Mutating an antibody Fv against a bacterial galectin

The surface this antibody covers is a stretch of β-strands on a bacterial galectin, where exposed aromatic side chains lie among polar and charged ones. All structures and binding changes described here come from computation, with nothing measured at the bench.

The target, possibly one domain of a larger protein: MTTDINEPIKVKLIVGKGSIKIISLFWNNRVIPVESITYRWTTKKGIYPLFHFAVLSNGSVIEIHFNPVYLQWELDRIHMDG

The starting heavy and light chains: VH: QVQLVQSGAEVKKPGSSVKVSCKASGGTISNLGISWVRQAPGQGLEWMGWIKAKYGTTNYAQKFQGRVIITADESSNTAYMELNSLKSEDTAVYYCAKIPSVYDGGEQVFEASGLDIWGQGTMVTVSS VL: DIVLTQTPLSLPVSLGDQASISCRSSQSHEKYDYSGLFHWYLQKPGQSPKLLIYKASNRASGVPDRFSGSGSGTDFTLKISRVEAEDLGVYFCSQEYGIRGITFGAGTKLELK

Modelled complex:
Amino acid sequence: MTTDINEPIKVKLIVGKGSIKIISLFWNNRVIPVESITYRWTTKKGIYPLFHFAVLSNGSVIEIHFNPVYLQWELDRIHMDG
Amino acid sequence: QVQLVQSGAEVKKPGSSVKVSCKASGGTISNLGISWVRQAPGQGLEWMGWIKAKYGTTNYAQKFQGRVIITADESSNTAYMELNSLKSEDTAVYYCAKIPSVYDGGEQVFEASGLDIWGQGTMVTVSS
Amino acid sequence: DIVLTQTPLSLPVSLGDQASISCRSSQSHEKYDYSGLFHWYLQKPGQSPKLLIYKASNRASGVPDRFSGSGSGTDFTLKISRVEAEDLGVYFCSQEYGIRGITFGAGTKLELK
């Protein structure tokens, strides 16, 4: 089951040496712990990239993306266990 | 370096199922992402779905949703694609192919950089 | 879903010719611009496909520099500066669009005149 969200969120992360580790998401006044990044890809917005991540959290896959121009994270959709 | 070796050709009757295997060597299946792509005779390539075995997550193309099951078995180091309710239109060569990954901060991350390693293909013929 | 339209479907050449293969993507109808997730594969006769170009312009390991990929938006091109016998086969363009999957063009057969 896939649910479109399309909402801004906050993300706790560690960045260094060309790497990124996503720790948790903050959405709807809840902290959502992230177990791992399972997949990543880059799309474009004009000349700027958008960085996309699929993350695993408690049996669900969550799609998020980062806009580096506005320093803004969005939660795109949630894929629930079947 | 990773290699993917697939099971042999199969001849099936309409309405039956086929389960194609894809054995990994030079790598552990639980650390791989495996995509399945088919090619009907004289036709182009068609993505069926994939598994990211470490996470147990699967995605299927809408066309195959409900008919395809992709799995991985750690003990045999093998991924499988099972296609049910076969029709003559399912006659094709079935390929497994590896999703690229990098290590980022000690964690493996799959990325959208194409399919870098392919199995040799398995011909499945569906005929009455 | 994204549809890729390759042209030409058949490209007869002489060895040493320049060759150019085009691929047009319908991705402009998508929410995100997936133009950077565009790839090319070569399938030689009797063989599995092999990754040739990834992310529009990057050569895969072991691919000669006579192959170059370019393009943006919806229009992508693969060029071969001097065709060699080992380059004959079918070329497929491909585009990924996140975890929703992969699509392929119909293929371009590069063959001798």
């Amino acid at each position: 089951m896939t649910t479109d969200i399309n909402e801004p969120i906050k993300v706790k992360l560690i960045v260094g040496k060309g790497s990124i580790k996503i720790i948790s998401l903050f959405w709807n006044n809840r902290v959502i712990p992230v177990e791992s990044i399972t997949y990543r890809w880059t799309t474009k917005k004009g000349i700027y990239p958008l960085f996309h991540f699929a993350v695993l959290s408690n049996g669900s896959v969550i799609e998020i993306h980062f806009n580096p121009v506005y320093l803004q994270w969005e939660l795109d959709r949630i894929h629930m266990d079947g | 370096q990773v290699q993917l070796v697939q099971s042999g050709a199969e001849v099936k009757k309409p309405g039956s199922s086929v389960k194609v295997s894809c054995k990994a060597s030079g790598g552990t299946i639980s650390n791989l992402g495996i995509s399945w792509v088919r090619q009907a005779p004289g036709q182009g390539l068609e993505w069926m779905g994939w598994i990211k075995a470490k996470y147990g997550t699967t995605n299927y193309a809408q066309k195959f949703q409900g008919r395809v099951i992709i799995t991985a078995d750690e003990s045999s180091n093998t991924a499988y694609m099972e296609l049910n309710s076969l029709k003559s239109e399912d006659t094709a060569v079935y390929y497994c192919a590896k999703i690229p990954s990098v290590y980022d901060g000690g964690e493996q991350v799959f990325e959208a950089s194409g399919l870098d390693i392919w199995g040799q293909g398995t011909m499945v013929t569906v005929s009455s | 879903d994204i549809v890729l339209t390759q042209t030409p479907l058949s490209l007869p050449v002489s060895l040493g010719d320049q060759a150019s293969i085009s691929c047009r993507s319908s991705q402009s109808h998508e929410k995100y611009d997936y133009s950077g997730l565009f790839h090319w594969y070569l399938q030689k006769p009797g063989q599995s496909p092999k990754l040739l170009i990834y992310k529009a312009s990057n050569r895969a390991s072991g691919v000669p520099d006579r192959f170059s990929g370019s393009g943006s938006g919806t229009d992508f091109t693969l060029k071969i500066s001097r065709v060699e016998a080992e380059d004959l086969g079918v070329y497929f363009c491909s585009q990924e669009y996140g975890i929703r999957g992969i699509t392929f063009g119909a293929g371009t057969k590069l063959e001798l005149k």

Numbering runs sequentially along each chain. Binder residues are marked heavy or light, and unmarked residues are the target's.

At the outset, CDR-H3 lies along the strand bearing Y39 and R40, with backbone hydrogen bonds and salt bridges to R40. CDR-H2 covers S36, T38 and Y39, CDR-L3 reaches Y39 and W41, and CDR-L1 meets T43, K44 and their neighbours. Each candidate is made from the running best, initially this design.

Where heavy T57L is made, predicted affinity is preserved. The threonine only grazes V61, whereas leucine rests against V61 and T38. The added contact brings no evident benefit, and the starting design stays.

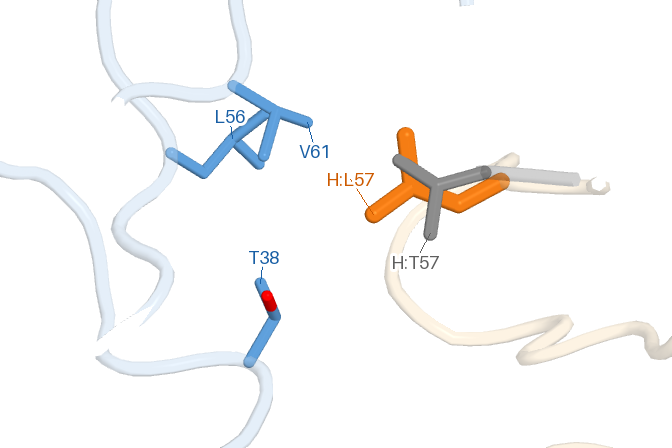
Heavy T57L near T38, L56 and V61, with the old side chain in gray, the new in orange and the target's residues in blue. The close-ups each come from a single predicted structure, whose polar contacts are dashed; the description keeps to bonds found in a majority of the models.

The light G98I and I99F variant is predicted to perform worse than the running best. Isoleucine leans on Y39 and W41, which the glycine hardly reached, while phenylalanine gives up those rings and picks up A54 and V61. CDR-L3 may accommodate the extra bulk poorly, and the pair is dropped.

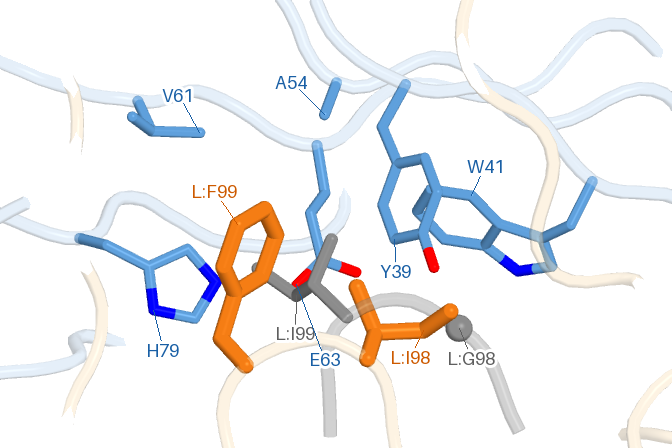
Light G98I and I99F among Y39, W41, A54, V61, E63 and H79.

Once heavy V109R and light S35L are in the sequence, affinity is expected to be essentially unchanged. Arginine keeps the valine's contact with I37 and trades R40 for a hydrogen bond to the I20 backbone, perhaps an even exchange. The leucine finds no lasting partner. Neither is kept.

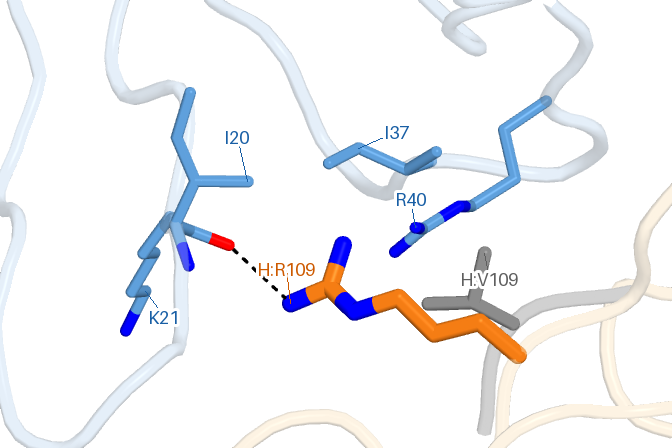
Heavy V109R with I20, K21, I37 and R40.

For binding, heavy G105L with light G98Y is computed to be detrimental. Leucine spreads over S19, I20 and K21, and tyrosine over Y39, W41, A54 and V61, far beyond the glycines' reach. However, light I99 loses W41, and light Y32 loses H65 and its hydrogen bond to D76. The new bulk seems to displace existing contacts, and the pair is discarded.

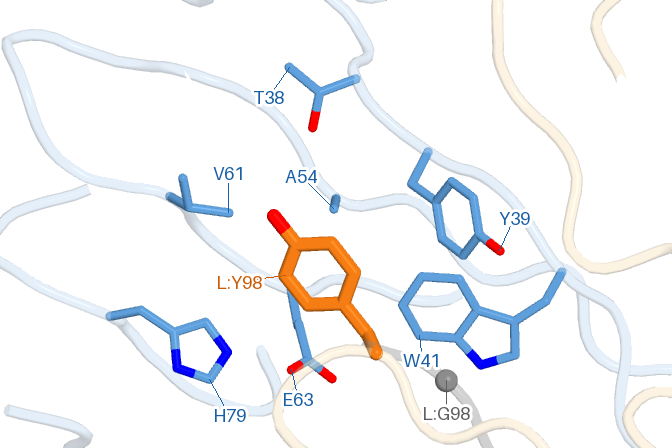
Light G98Y beside Y39, W41, A54 and V61.

Carrying heavy V109D and light D33H, the binder forms a modelled interaction that matches that of the running best. The new aspartate makes a salt bridge with R40 as heavy E111 loses its own. Histidine abandons K44 for hydrogen bonds to W41 and R77. Gains and losses appear to cancel, so the starting design remains.

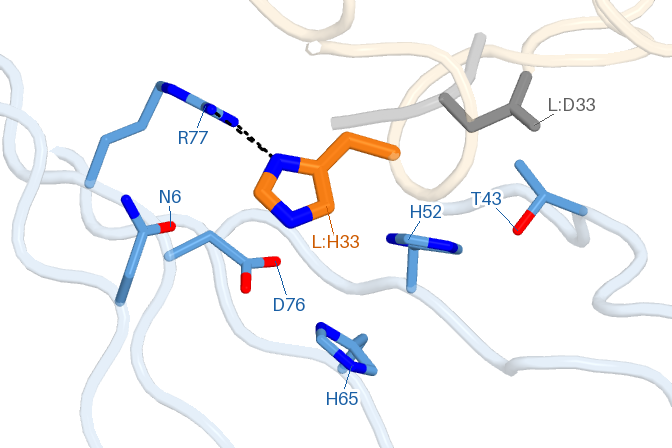
Light D33H near H52, D76 and R77, with the old binder laid onto the new pose.

Where heavy K52L and T57L are made together, predicted affinity climbs sharply. Leucine replaces lysine against Y39, and heavy L57 reaches V61 and G82. Heavy I99 and V109 also settle against Y39, while heavy F110 gains a backbone hydrogen bond to T38. Since heavy T57L alone was neutral, heavy K52L looks decisive, by itself or through the pairing; plausibly the ring prefers an uncharged, hydrophobic neighbour. This becomes the running best.

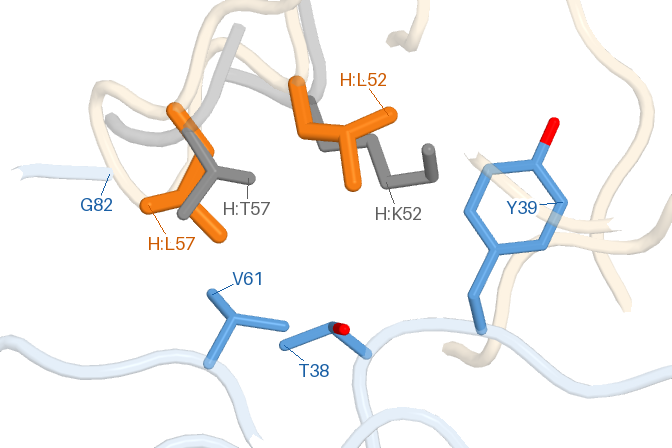
Heavy K52L and T57L with T38, Y39, V61 and G82.

The heavy F110E and light K31R variant is predicted to perform far worse than the running best, and is rejected. Previously, the phenylalanine lay against Y39 with its backbone bonded to T38 and R40, and the lysine hydrogen-bonded to N6. The new complex cannot be placed reliably, so its contacts are unknown. A charge beside Y39 is my suspect, though neither mutation is tested alone.

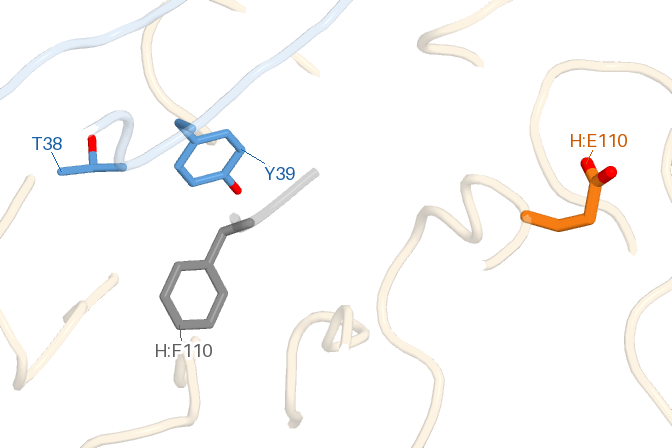
Heavy F110E beside T38 and Y39, with the variant laid onto the earlier design's pose.

Once heavy V109E and light H29D are in, affinity is expected to be lower. Glutamate keeps I37 and forms a salt bridge with R40, but loses Y39, and heavy E111 lets go of R40. As with aspartate here, the new acid seems merely to replace an existing partner. Light position 29 makes no stable contact either way. Both are dropped.

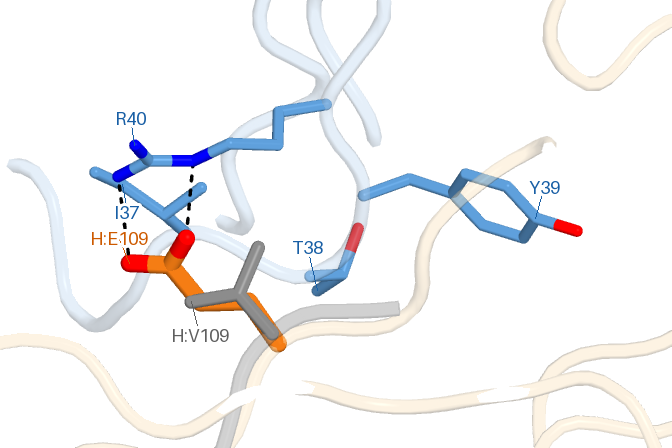
Heavy V109E with I37, T38, Y39 and R40.

For binding, heavy Q108F is computed to be neutral. Glutamine skims I37, and phenylalanine only skims I37 and T38, probably too distant to bury much of its ring. The running best stands.

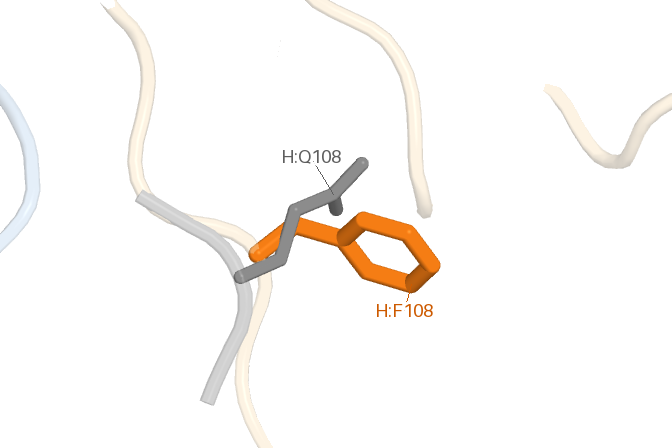
Heavy Q108F, with no target residue close enough to draw.

Carrying heavy I99G and E111Q, the binder forms a modelled interaction much weaker than that of the running best. Glycine removes a contact with Y39, glutamine loses the salt bridge to R40, and heavy F110 loses its backbone bond to T38. Weakening the hold on both central residues at once probably explains the drop, and the pair is rejected.

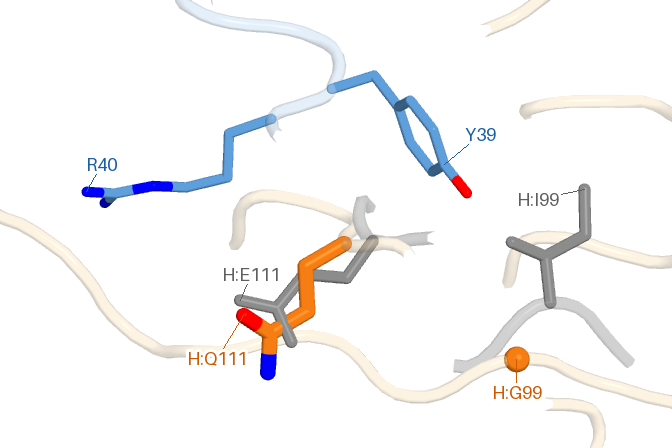
Heavy I99G and E111Q beside Y39 and R40.

Where heavy Y55F is made, predicted affinity is preserved. Either ring rests on T38, suggesting that the hydroxyl contributes little. The tyrosine stays.

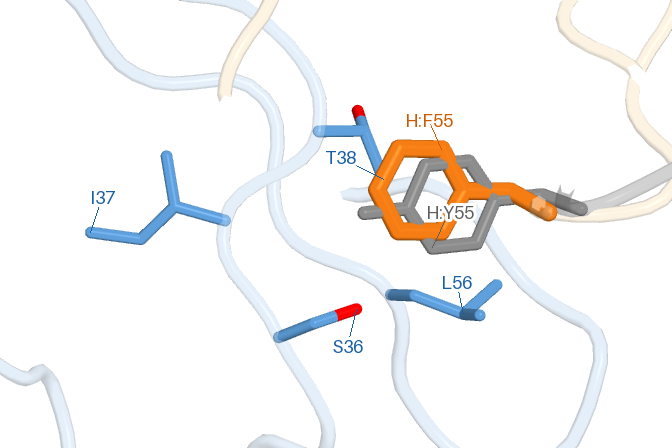
Heavy Y55F near S36, I37, T38 and L56.

The heavy Q108L and S113L variant is predicted to perform better than the running best, and replaces it. Heavy position 108 still only brushes the target, and heavy position 113 has no lasting contact before or after. Elsewhere, heavy Y55 gains S36 and heavy L57 gains T38. The effect may be indirect, through the shape of CDR-H3, and neither leucine can take sole credit.

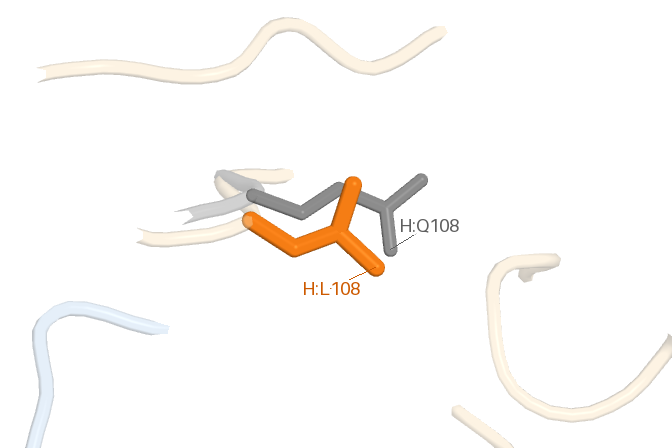
Heavy Q108L, with no target residue within drawing range.

Once light G36R and R100V are in, affinity is expected to be much lower. The new arginine lies against T42 and K44, where glycine hardly grazed T42, bringing positive charges together. Valine loses the old arginine's contact with R77, which may be useful despite the like charges. Either could be responsible, and neither is retained.

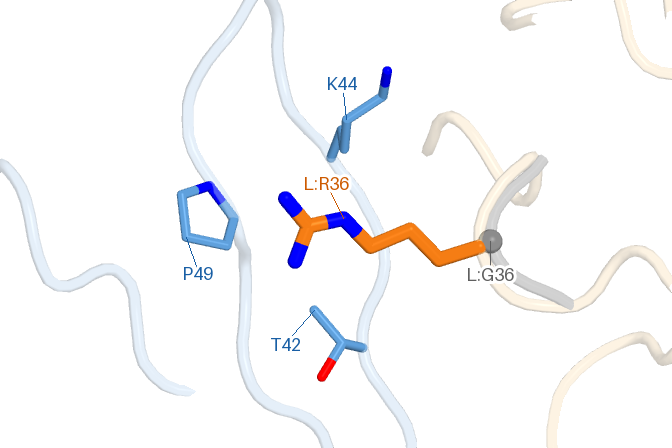
Light G36R with T42, K44 and P49.

For binding, heavy A112Y with light D33N is computed to be strongly detrimental. Tyrosine presses against Y39 and W41, where alanine sat lightly, and asparagine loses the backbone hydrogen bond to K44. That bond also vanished in the neutral light D33H candidate, so crowding by the tyrosine is a plausible but unproven cause. The pair is dropped.

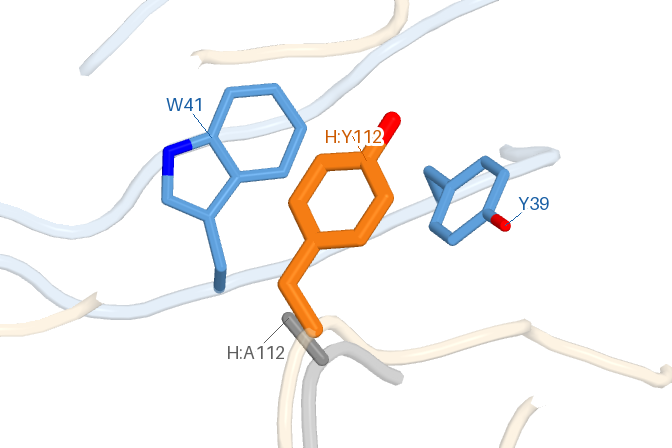
Heavy A112Y against Y39 and W41.

Carrying light K31S and Y32Q, the binder forms a modelled interaction that matches that of the running best. Serine loses the hydrogen bond to N6. Glutamine only brushes the patch around L50, H52, H65 and D76, where tyrosine made close contacts and hydrogen bonds. These contacts seem more dispensable than they look, but the running best is unchanged.

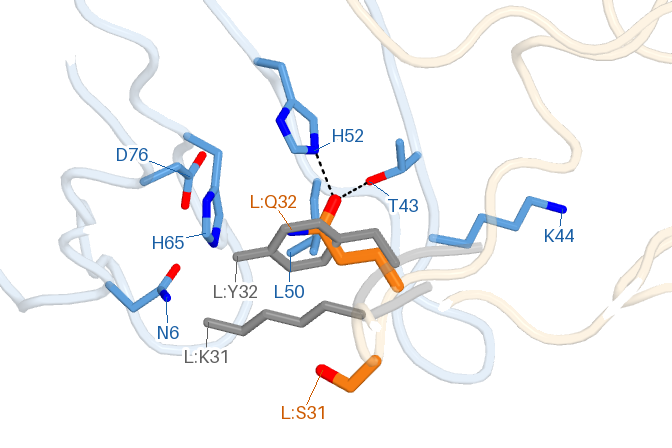
Light K31S and Y32Q near N6, T43, L50, H52, H65 and D76.

Where light Y32S and R100Y are made, predicted affinity falls steeply. Serine leaves the patch altogether, and light D33 loses its backbone bond to K44. The new tyrosine keeps contact with R77 and hydrogen-bonds to E63 and H79, without rescuing the result. Serine may be too short where glutamine sufficed, or the arginine itself may matter, since both candidates lacking it fare badly. Neither mutation is kept.

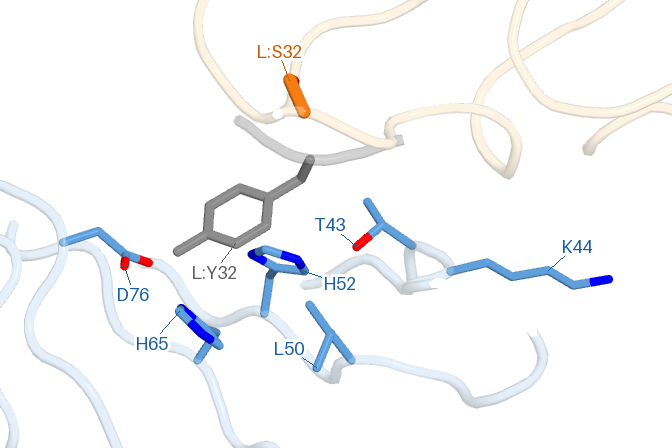
Light Y32S with T43, K44, L50, H52, H65 and D76.

The light N58E variant is predicted to perform better than the running best, and takes its place. Neither side chain in this CDR-L2 position holds on to the target, and hydrogen bonds from heavy D104 to I20 and light Y32 to H65 disappear. The contacts do not explain the gain.

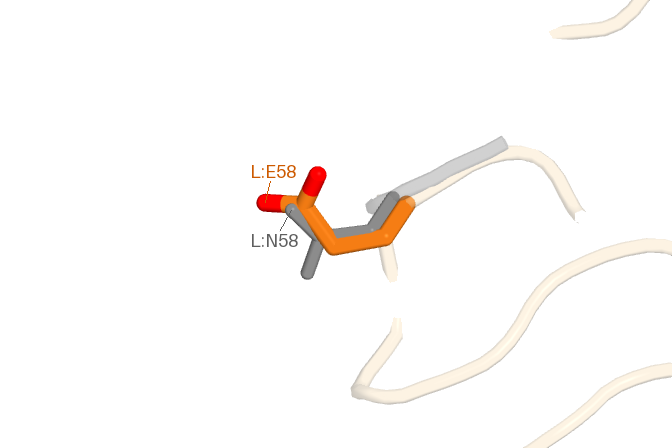
Light N58E, with no target residue near enough to show.

This candidate is the overall best, carrying heavy K52L, T57L, Q108L and S113L with light N58E. Its interface is confidently modelled, and its predicted binding is far better than at the start.

The final sequence: VH: QVQLVQSGAEVKKPGSSVKVSCKASGGTISNLGISWVRQAPGQGLEWMGWILAKYGLTNYAQKFQGRVIITADESSNTAYMELNSLKSEDTAVYYCAKIPSVYDGGELVFEALGLDIWGQGTMVTVSS VL: DIVLTQTPLSLPVSLGDQASISCRSSQSHEKYDYSGLFHWYLQKPGQSPKLLIYKASERASGVPDRFSGSGSGTDFTLKISRVEAEDLGVYFCSQEYGIRGITFGAGTKLELK

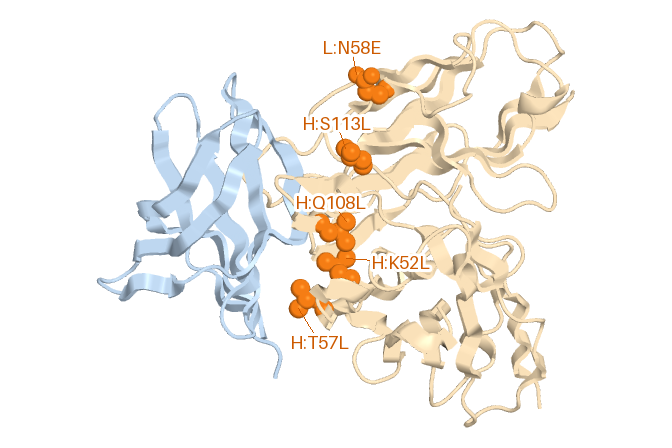
The final complex, with the target pale blue, the binder pale orange and side chains that differ from the start as orange spheres.

On this target, the predictions favor hydrophobic side chains around Y39, supplied by heavy L52, I99, V109 and F110 and light I99, with heavy L57 covering T38 and V61. They favor keeping the backbone of heavy F110 paired with T38 and R40, and the acids heavy D104 and E111 beside R40; another acid at heavy 109 brings no gain. Heavy 55 accepts tyrosine or phenylalanine, and light 32 tolerates glutamine in place of tyrosine. The leucine pair at heavy 108 and 113 and glutamate at light 58 are also favored, despite little or no direct contact.

The predictions argue against bulk at light 98 or heavy 112, a charge at heavy 110, arginine at light 36, stripping heavy I99 and E111, and replacing light R100, although all these warnings rest on paired mutations. Added contact alone is a poor guide here, particularly when it displaces contacts the binder already makes.